The starting design was a nanobody (VHH) directed at the large ribosomal RNA subunit accumulation protein YceD from Vibrionaceae. All structures and binding effects described here were computed, and none was measured experimentally.

Starting nanobody: DVQLVESGGGLVQPGGSLRLSCAASESTFSRRAMAWYRQGPGEQRELVAVISSRGRTGYADSVKGRFTISRDNAKNMVYLLMSNLRPEDTAVYYCNRLSGGPWGQGTQVTVSS

Target sequence: MQKVKIPRTVDPIKAAQKRLDYDGIIQVDLFKRLEETVGGVKCDADVSLSFGFDEQRLVVISGKASIEVDLQCQRCNEVFPHRCDVDFTYTPNLGKKSEDAPESYDLVDRNEYGEVDLIQLVEDEFIIGLPQVAMHDQSDCRVDSDNMVFGDIPDEVPEDKPNPFDVLKSLKR

Predicted structure:
Amino acid sequence: MQKVKIPRTVDPIKAAQKRLDYDGIIQVDLFKRLEETVGGVKCDADVSLSFGFDEQRLVVISGKASIEVDLQCQRCNEVFPHRCDVDFTYTPNLGKKSEDAPESYDLVDRNEYGEVDLIQLVEDEFIIGLPQVAMHDQSDCRVDSDNMVFGDIPDEVPEDKPNPFDVLKSLKR
Amino acid sequence: DVQLVESGGGLVQPGGSLRLSCAASESTFSRRAMAWYRQGPGEQRELVAVISSRGRTGYADSVKGRFTISRDNAKNMVYLLMSNLRPEDTAVYYCNRLSGGPWGQGTQVTVSS
């Protein structure tokens, strides 16, 4: 069975009224921003999207997506594959009503035709889902801490400066 | 409706640190993923770091382990803590929503040996 290509845009209200479900792919060449952010995007994304309404009658876009990227290990500098799995819930920005949405929802803007760009939304989630410190498992990393640069030359300045806001907050009146 | 003011840039030596700040209007900031971008001399603007409204973070490969993005939702502030700075980090740094929007003036970071 051939997987469906996720459409670039959708009217989120109509999709929610129809309770649409997508289970398909986004082609790798559509992820320009992700490609610029990582060492390489290795496959098409697998994407599941569901449209509906929640108990407060907000339009909800629920999704899961996965992709494989190359990251550079911060410990040994080798490139390694990383599976990025994301899980997200959005509500389209329909004005003031959408600003009262539950804190667990993120907002997504609509274009001038009232449509949501699904490819941009999924790409945003992959970018958000990238790890802050990219390190593969230590058992796979042949450079433990003995080749780390940080401890070889002790001429670093102090890494943390005091936060002046802590001084202001401690002044009680 | 989109107001962003970046600050905290300056001249720093390699290996040094800076903390950038981004003040955003409530309507721009609330419930949105925010990001830092940079544009070096003669280069295109590139994504550096991102933070979701719930505080999930992501980083460009070139800055992982050195930069930390954070947000203070009560103050509508986004921060970028930059450590172990390198000459190639020299750029104008911009804050924006991850989805985009009008750009602020940015804040210049210069790393000079």

Residues were numbered sequentially along each chain, not by an antibody scheme. Binder Leu47, Val50 and Leu98 rested on a hydrophobic helical patch formed by target Ile127 and Ile128. Binder arginines paired with an acidic surface, Arg32 and Arg97 with target Asp109, and Arg56 with target Asp106 and Glu125. In CDR1, Arg31 shared a backbone hydrogen bond with target Leu107.

## Round 1

The binder received p.Arg31Pro, p.Arg54Tyr and p.Tyr59Arg. Arg31 had hydrogen-bonded to the target backbone at Ala101, Pro102, Tyr105 and Leu107. In CDR2, Arg54 had grazed target Glu103 and Ser104, and Tyr59 had rested on target Gln132.

The combination was predicted to be neutral and was not kept. In a shifted pose, Pro31 touched target Leu107 without the former hydrogen bonds, and Arg59 still met target Gln132. Tyr54 bonded to target Ser98 and Asp106, perhaps offsetting the losses.

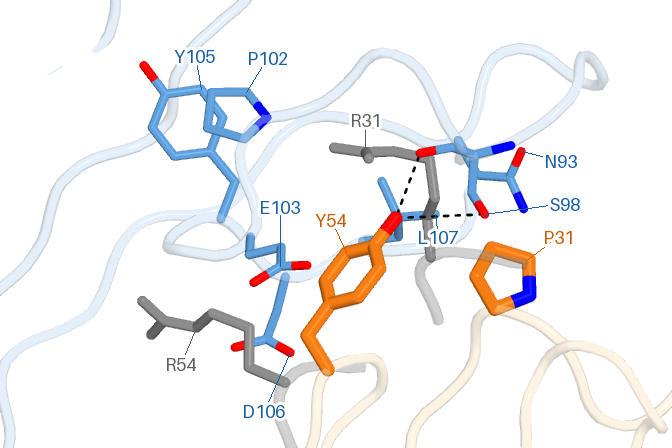
Changes p.Arg31Pro and p.Arg54Tyr near target Tyr105, Asp106 and Leu107, with old side chains gray, new ones orange and target residues blue. Only one of the repeated predictions is pictured each time, with dashes for its possible hydrogen bonds; a bond that most other predictions lack is treated as absent in the text.

## Round 2

In CDR2, p.Val50Asp replaced a valine lying against target Ile127 and Ile128.

Predicted affinity fell sharply. No reliable pose emerged, but a carboxylate would probably be costly to bury against two isoleucines, which offer it no polar partner.

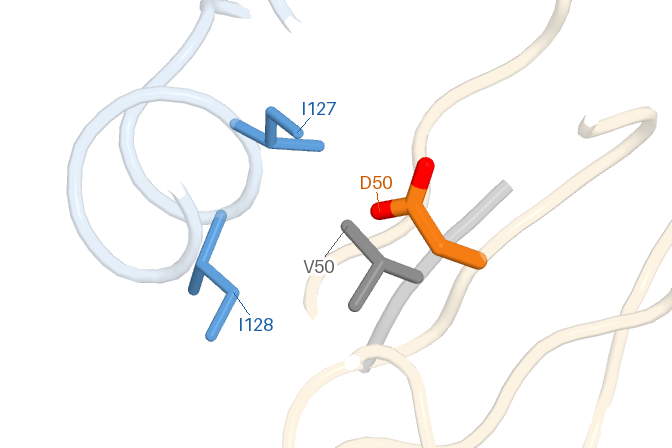
Change p.Val50Asp beside target Ile127 and Ile128.

## Round 3

The change p.Gly58Tyr altered a CDR2 glycine that had only brushed target Ile127, Ile128 and Leu130.

This variant was predicted to bind far better and became the running best. Tyr58 packed against target Thr37 and Leu130, probably filling space that glycine had left empty. The pose shifted, and binder Arg54 gained a salt bridge to target Asp106, while binder Arg56 bonded to the backbone of target Ile128.

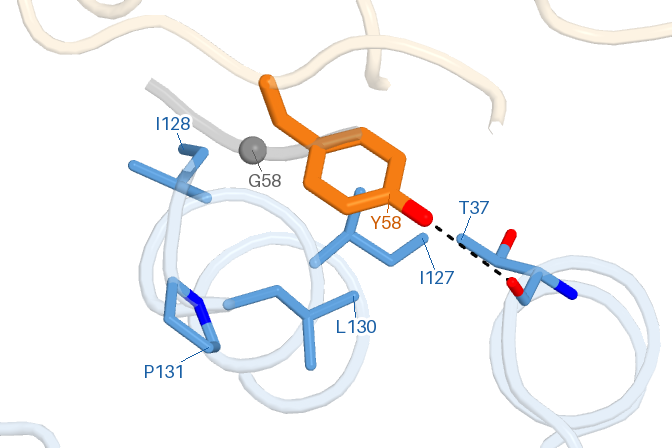
Change p.Gly58Tyr among target Thr37, Ile127, Ile128 and Leu130.

## Round 4

This round combined p.Ser27Gly in CDR1 with p.Ser99Ile and p.Gly100Ala in CDR3. Ser27 had hydrogen-bonded to target Glu99, and the Ser99 backbone to target Gln120. Gly100 had no persistent contact.

By the model, the variant was much less likely to bind. It could not be placed with confidence, so a lost hydrogen bond or altered loop shape remained only possible explanations.

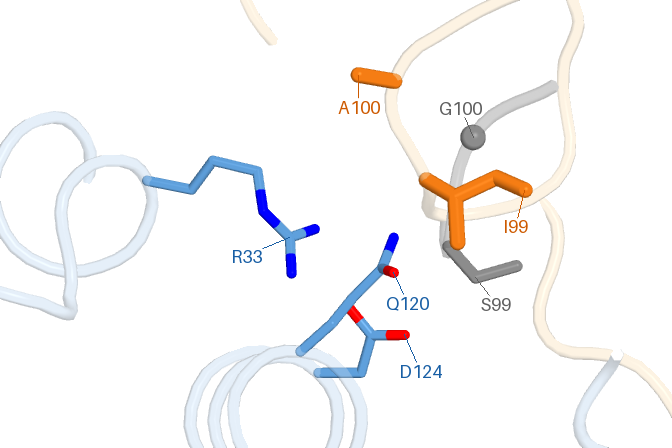
Changes p.Ser99Ile and p.Gly100Ala, overlaid on the earlier pose near target Arg33, Gln120 and Asp124.

## Round 5

Next came p.Arg54Trp, p.Leu98Asn and p.Ser99Arg. Arg54 had engaged target Ser104 and Asp106, Leu98 had lain against target Asp124, Ile127 and Ile128, and Ser99 had bonded to target Gln120.

The set was predicted to be strongly deleterious and yielded no dependable pose. Removing both a salt bridge and a hydrophobic contact plausibly mattered, although the changes could not be separated.

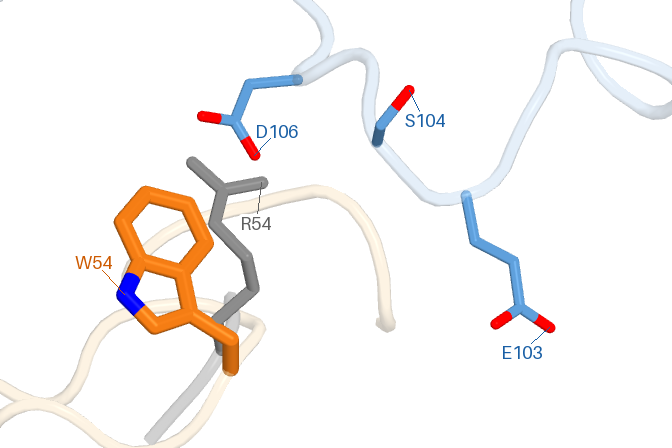
Change p.Arg54Trp, overlaid on the earlier pose near target Glu103, Ser104 and Asp106.

## Round 6

In CDR3, p.Arg97Tyr replaced an arginine paired with target Asp109.

Predicted affinity fell. Tyr97 found no steady partner, and binder Arg56 lost its bond to the backbone of target Ile128. A positive charge seemed to suit this acidic region better than a neutral ring, although the same salt bridge had disappeared without net cost amid the changes of round 1.

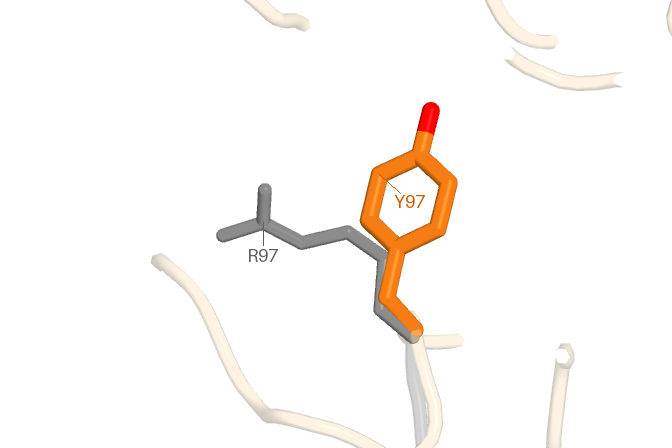
Change p.Arg97Tyr, with the old binder overlaid on the new pose and no target residue near enough to draw.

## Round 7

The changes were p.Arg31Gly, p.Arg54His and p.Leu98Tyr. Arg31 had contacted target Ala101 and Leu107, Arg54 had paired with target Asp106, and Leu98 had covered the target's isoleucine patch.

The variant was predicted to bind far worse, and its placement was uncertain. A more flexible CDR1, reduced positive charge or crowding at position 98 could each have contributed.

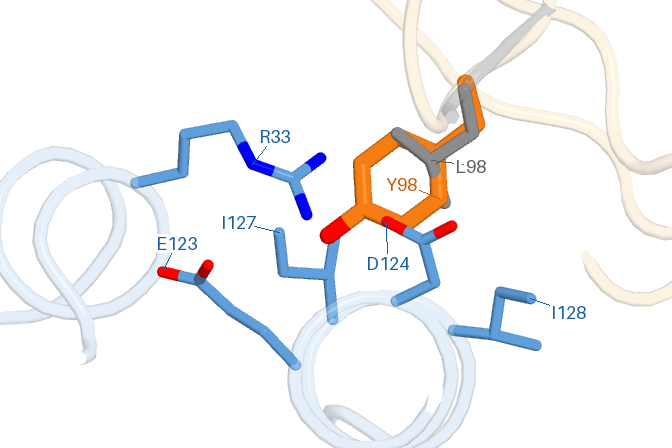
Change p.Leu98Tyr, overlaid on the earlier pose near target Arg33, Asp124, Ile127 and Ile128.

## Round 8

The single change p.Arg54Lys exchanged the arginine that had bonded to the backbone of target Ser104 and formed a salt bridge with target Asp106.

Predicted affinity was essentially unchanged, and the running best kept arginine. Lysine reproduced both interactions, suggesting that either long, positively charged side chain could serve.

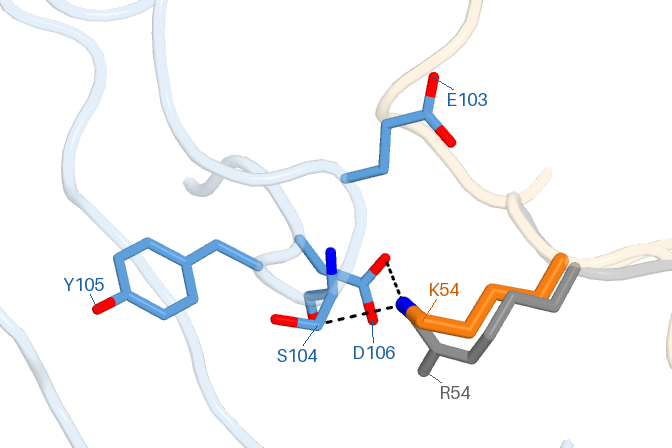
Change p.Arg54Lys beside target Ser104 and Asp106.

## Round 9

In CDR2, p.Ser53Asp replaced a serine hydrogen-bonded to target Asp106.

The change was predicted to be severely deleterious. Asp53 sat close to that same aspartate, so repulsion between like charges was the likely cause. Despite some new contacts elsewhere, CDR1 also lost interactions with target Glu99 and Leu107.

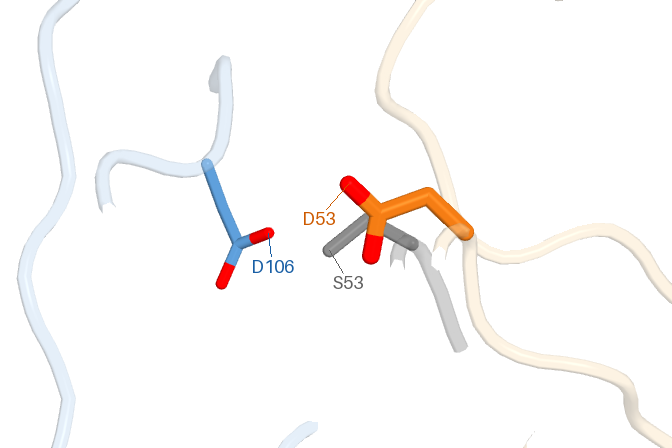
Change p.Ser53Asp beside target Asp106.

## Round 10

This round joined p.Arg32Trp, p.Arg54His and p.Leu98Trp. Arg32 and Arg54 had formed salt bridges with target Asp109 and Asp106, respectively, and Leu98 had touched target Asp124, Ile127 and Ile128.

Predicted affinity fell steeply. Trp32 lay against target Asn93 and Leu107 through Asp109, His54 touched target Ser104, and Trp98 retained leucine's packing partners but not its backbone bond to target Arg33. The added aromatic surface apparently did not make up for the lost polar interactions, including both salt bridges.

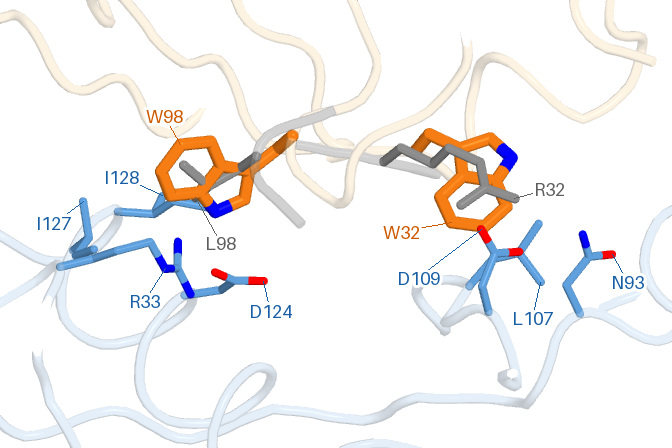
Changes p.Leu98Trp and p.Arg32Trp with target Leu107, Asp109, Asp124, Ile127 and Ile128.

## Round 11

The binder received p.Glu26Thr, p.Arg31Phe and p.Arg54Leu. Glu26 had skimmed target Asn93, Arg31 had engaged target Ala101 and Leu107, and Arg54 had bonded to target Ser104 and Asp106.

Binding was far less likely, by the model, and no trustworthy pose was obtained. Leucine could not have preserved the salt bridge at position 54, but its share of the effect was unknown.

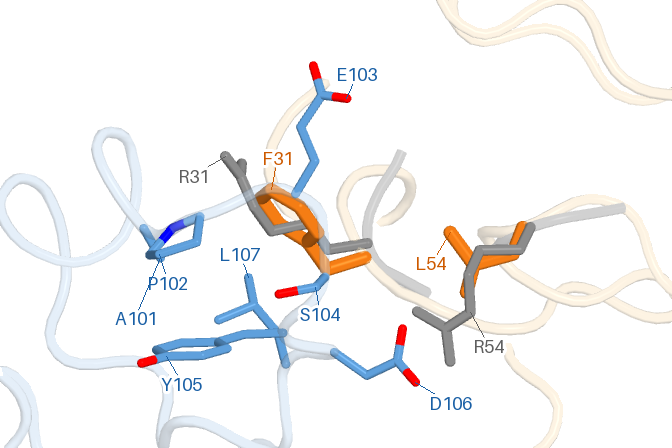
Changes p.Arg31Phe and p.Arg54Leu, overlaid on the earlier pose along target Ala101 through Leu107.

## Round 12

Here p.Arg31Thr accompanied p.Arg56Val and p.Thr57His. Arg31 had contacted target Ala101 and Leu107, Arg56 had bonded to the target backbone from Ile128 to Leu130, and Thr57 had grazed target Gln132.

The trio was predicted to bind much worse. In a shifted pose, Thr31 scarcely reached the target, Val56 made a backbone bond to target Gln132, and His57 engaged target Ile128. The shorter side chains at 31 and 56 probably could not replace the arginines' reach and hydrogen bonding.

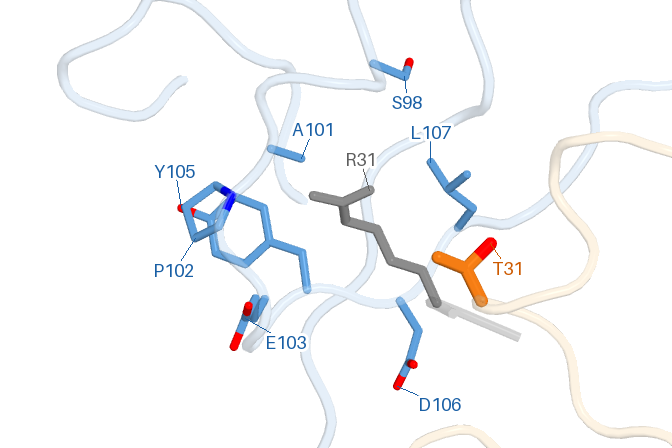
Change p.Arg31Thr near target Ala101, Asp106 and Leu107.

## Round 13

This round combined p.Arg31Phe, p.Arg32Tyr and p.Arg54Lys. Arg31 had contacted target Ala101 and Leu107, while Arg32 and Arg54 had paired with target Asp109 and Asp106.

Predicted affinity rose, and all three changes entered the running best. The pose shifted, with Phe31 resting on target Ala101 and Leu107 and keeping the backbone bond to the latter. Tyr32 hydrogen-bonded to target Asn93 and Asp109 and touched target Leu107, while Lys54 preserved the salt bridge. Because lysine alone had been neutral, the gain probably involved the aromatic residues, though neither was tested singly. Phe31 had also appeared in round 11, so it did not guarantee a benefit.

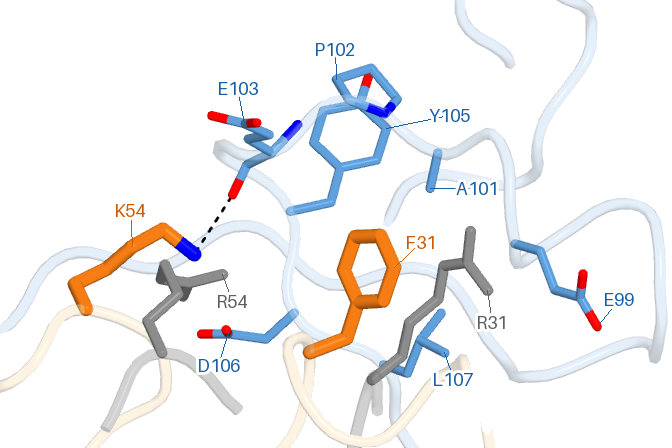
Changes p.Arg31Phe and p.Arg54Lys near target Ala101, Glu103, Asp106 and Leu107.

## Round 14

In CDR1, p.Ala33Phe replaced an alanine that had touched target Ile128.

The change was predicted to be beneficial and was carried forward. Phe33 reached target Tyr90, Asp106, Asp124 and Ile128, plausibly filling a gap between the target's strands and helix. As the pose adjusted, binder Thr28 gained a bond to target Asp109, while binder Ser27 lost its bond to target Glu99.

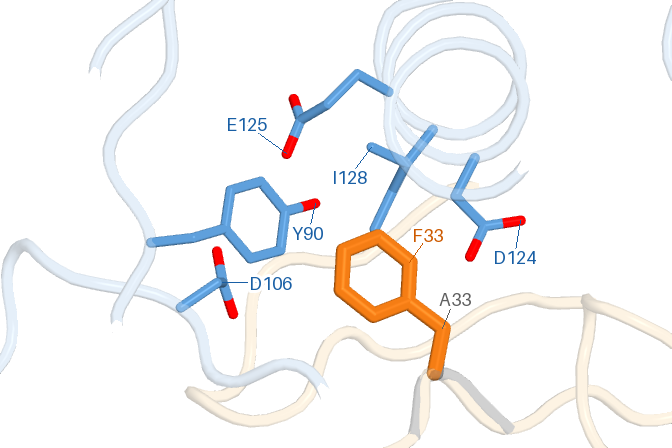
Change p.Ala33Phe among target Tyr90, Asp106, Asp124 and Ile128, with the old binder overlaid on the new pose.

## Round 15

The change p.Thr57Ile altered a CDR2 residue whose backbone had bonded to target Gln132.

By the model, the variant was about as likely to bind as the running best, and it was not adopted. Ile57 only brushed target Ile128, and binder Lys54 lost a bond to the backbone of target Tyr105. The contacts did not explain why these losses cost so little.

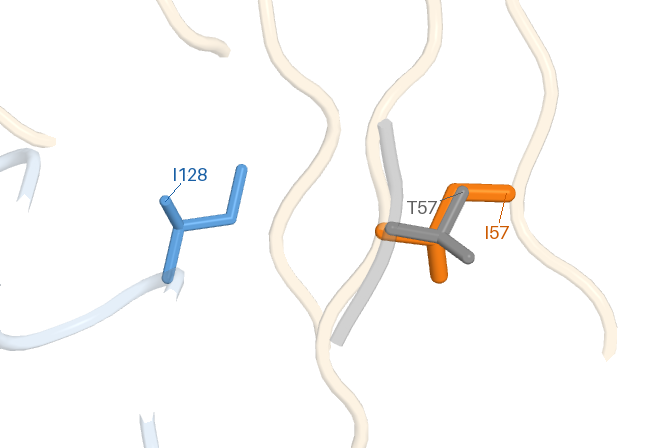
Change p.Thr57Ile beside target Ile128.

## Overall design

The best design came from round 14 and carried p.Arg31Phe, p.Arg32Tyr, p.Ala33Phe, p.Arg54Lys and p.Gly58Tyr. It was predicted to bind far better than the start, with a confidently modelled interface.

Final nanobody: DVQLVESGGGLVQPGGSLRLSCAASESTFSFYFMAWYRQGPGEQRELVAVISSKGRTYYADSVKGRFTISRDNAKNMVYLLMSNLRPEDTAVYYCNRLSGGPWGQGTQVTVSS

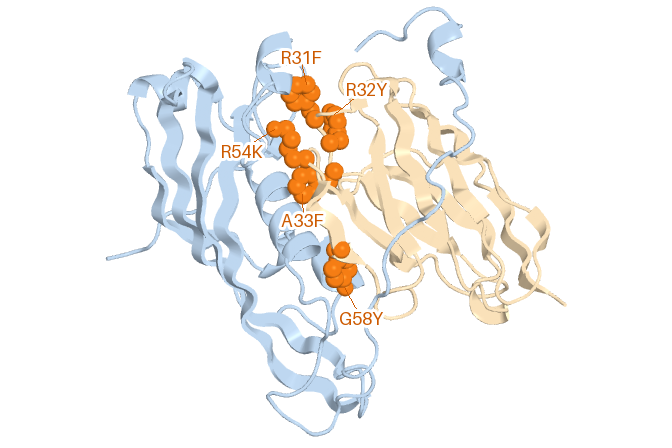
The whole final complex, with the target pale blue, the binder pale orange and side chains that differ from the start as orange spheres.

The predictions favored a binder that covered target Ile127, Ile128 and Leu130 with nonpolar surface. Binder Val50 and Leu98 supplied part of it, and the clearest gains came from replacing small residues with aromatic ones at 58 and 33. Along the target strand around Leu107, binder Phe31 and Tyr32 were favored together, in the company of Lys54.

The target's acidic residues called for hydrogen-bond donors and positive charge: serine at binder position 53, lysine or arginine at 54, and arginine at 56. Arginine was also preferred to tyrosine at 97, although its salt bridge was absent from the final interface. The predictions argued most directly against aspartate at 50 or 53. Replacing Leu98 or Arg56, or removing the charge at 54, also appeared risky, but that evidence came only from combined changes, and one combination containing Tyr54 was tolerated.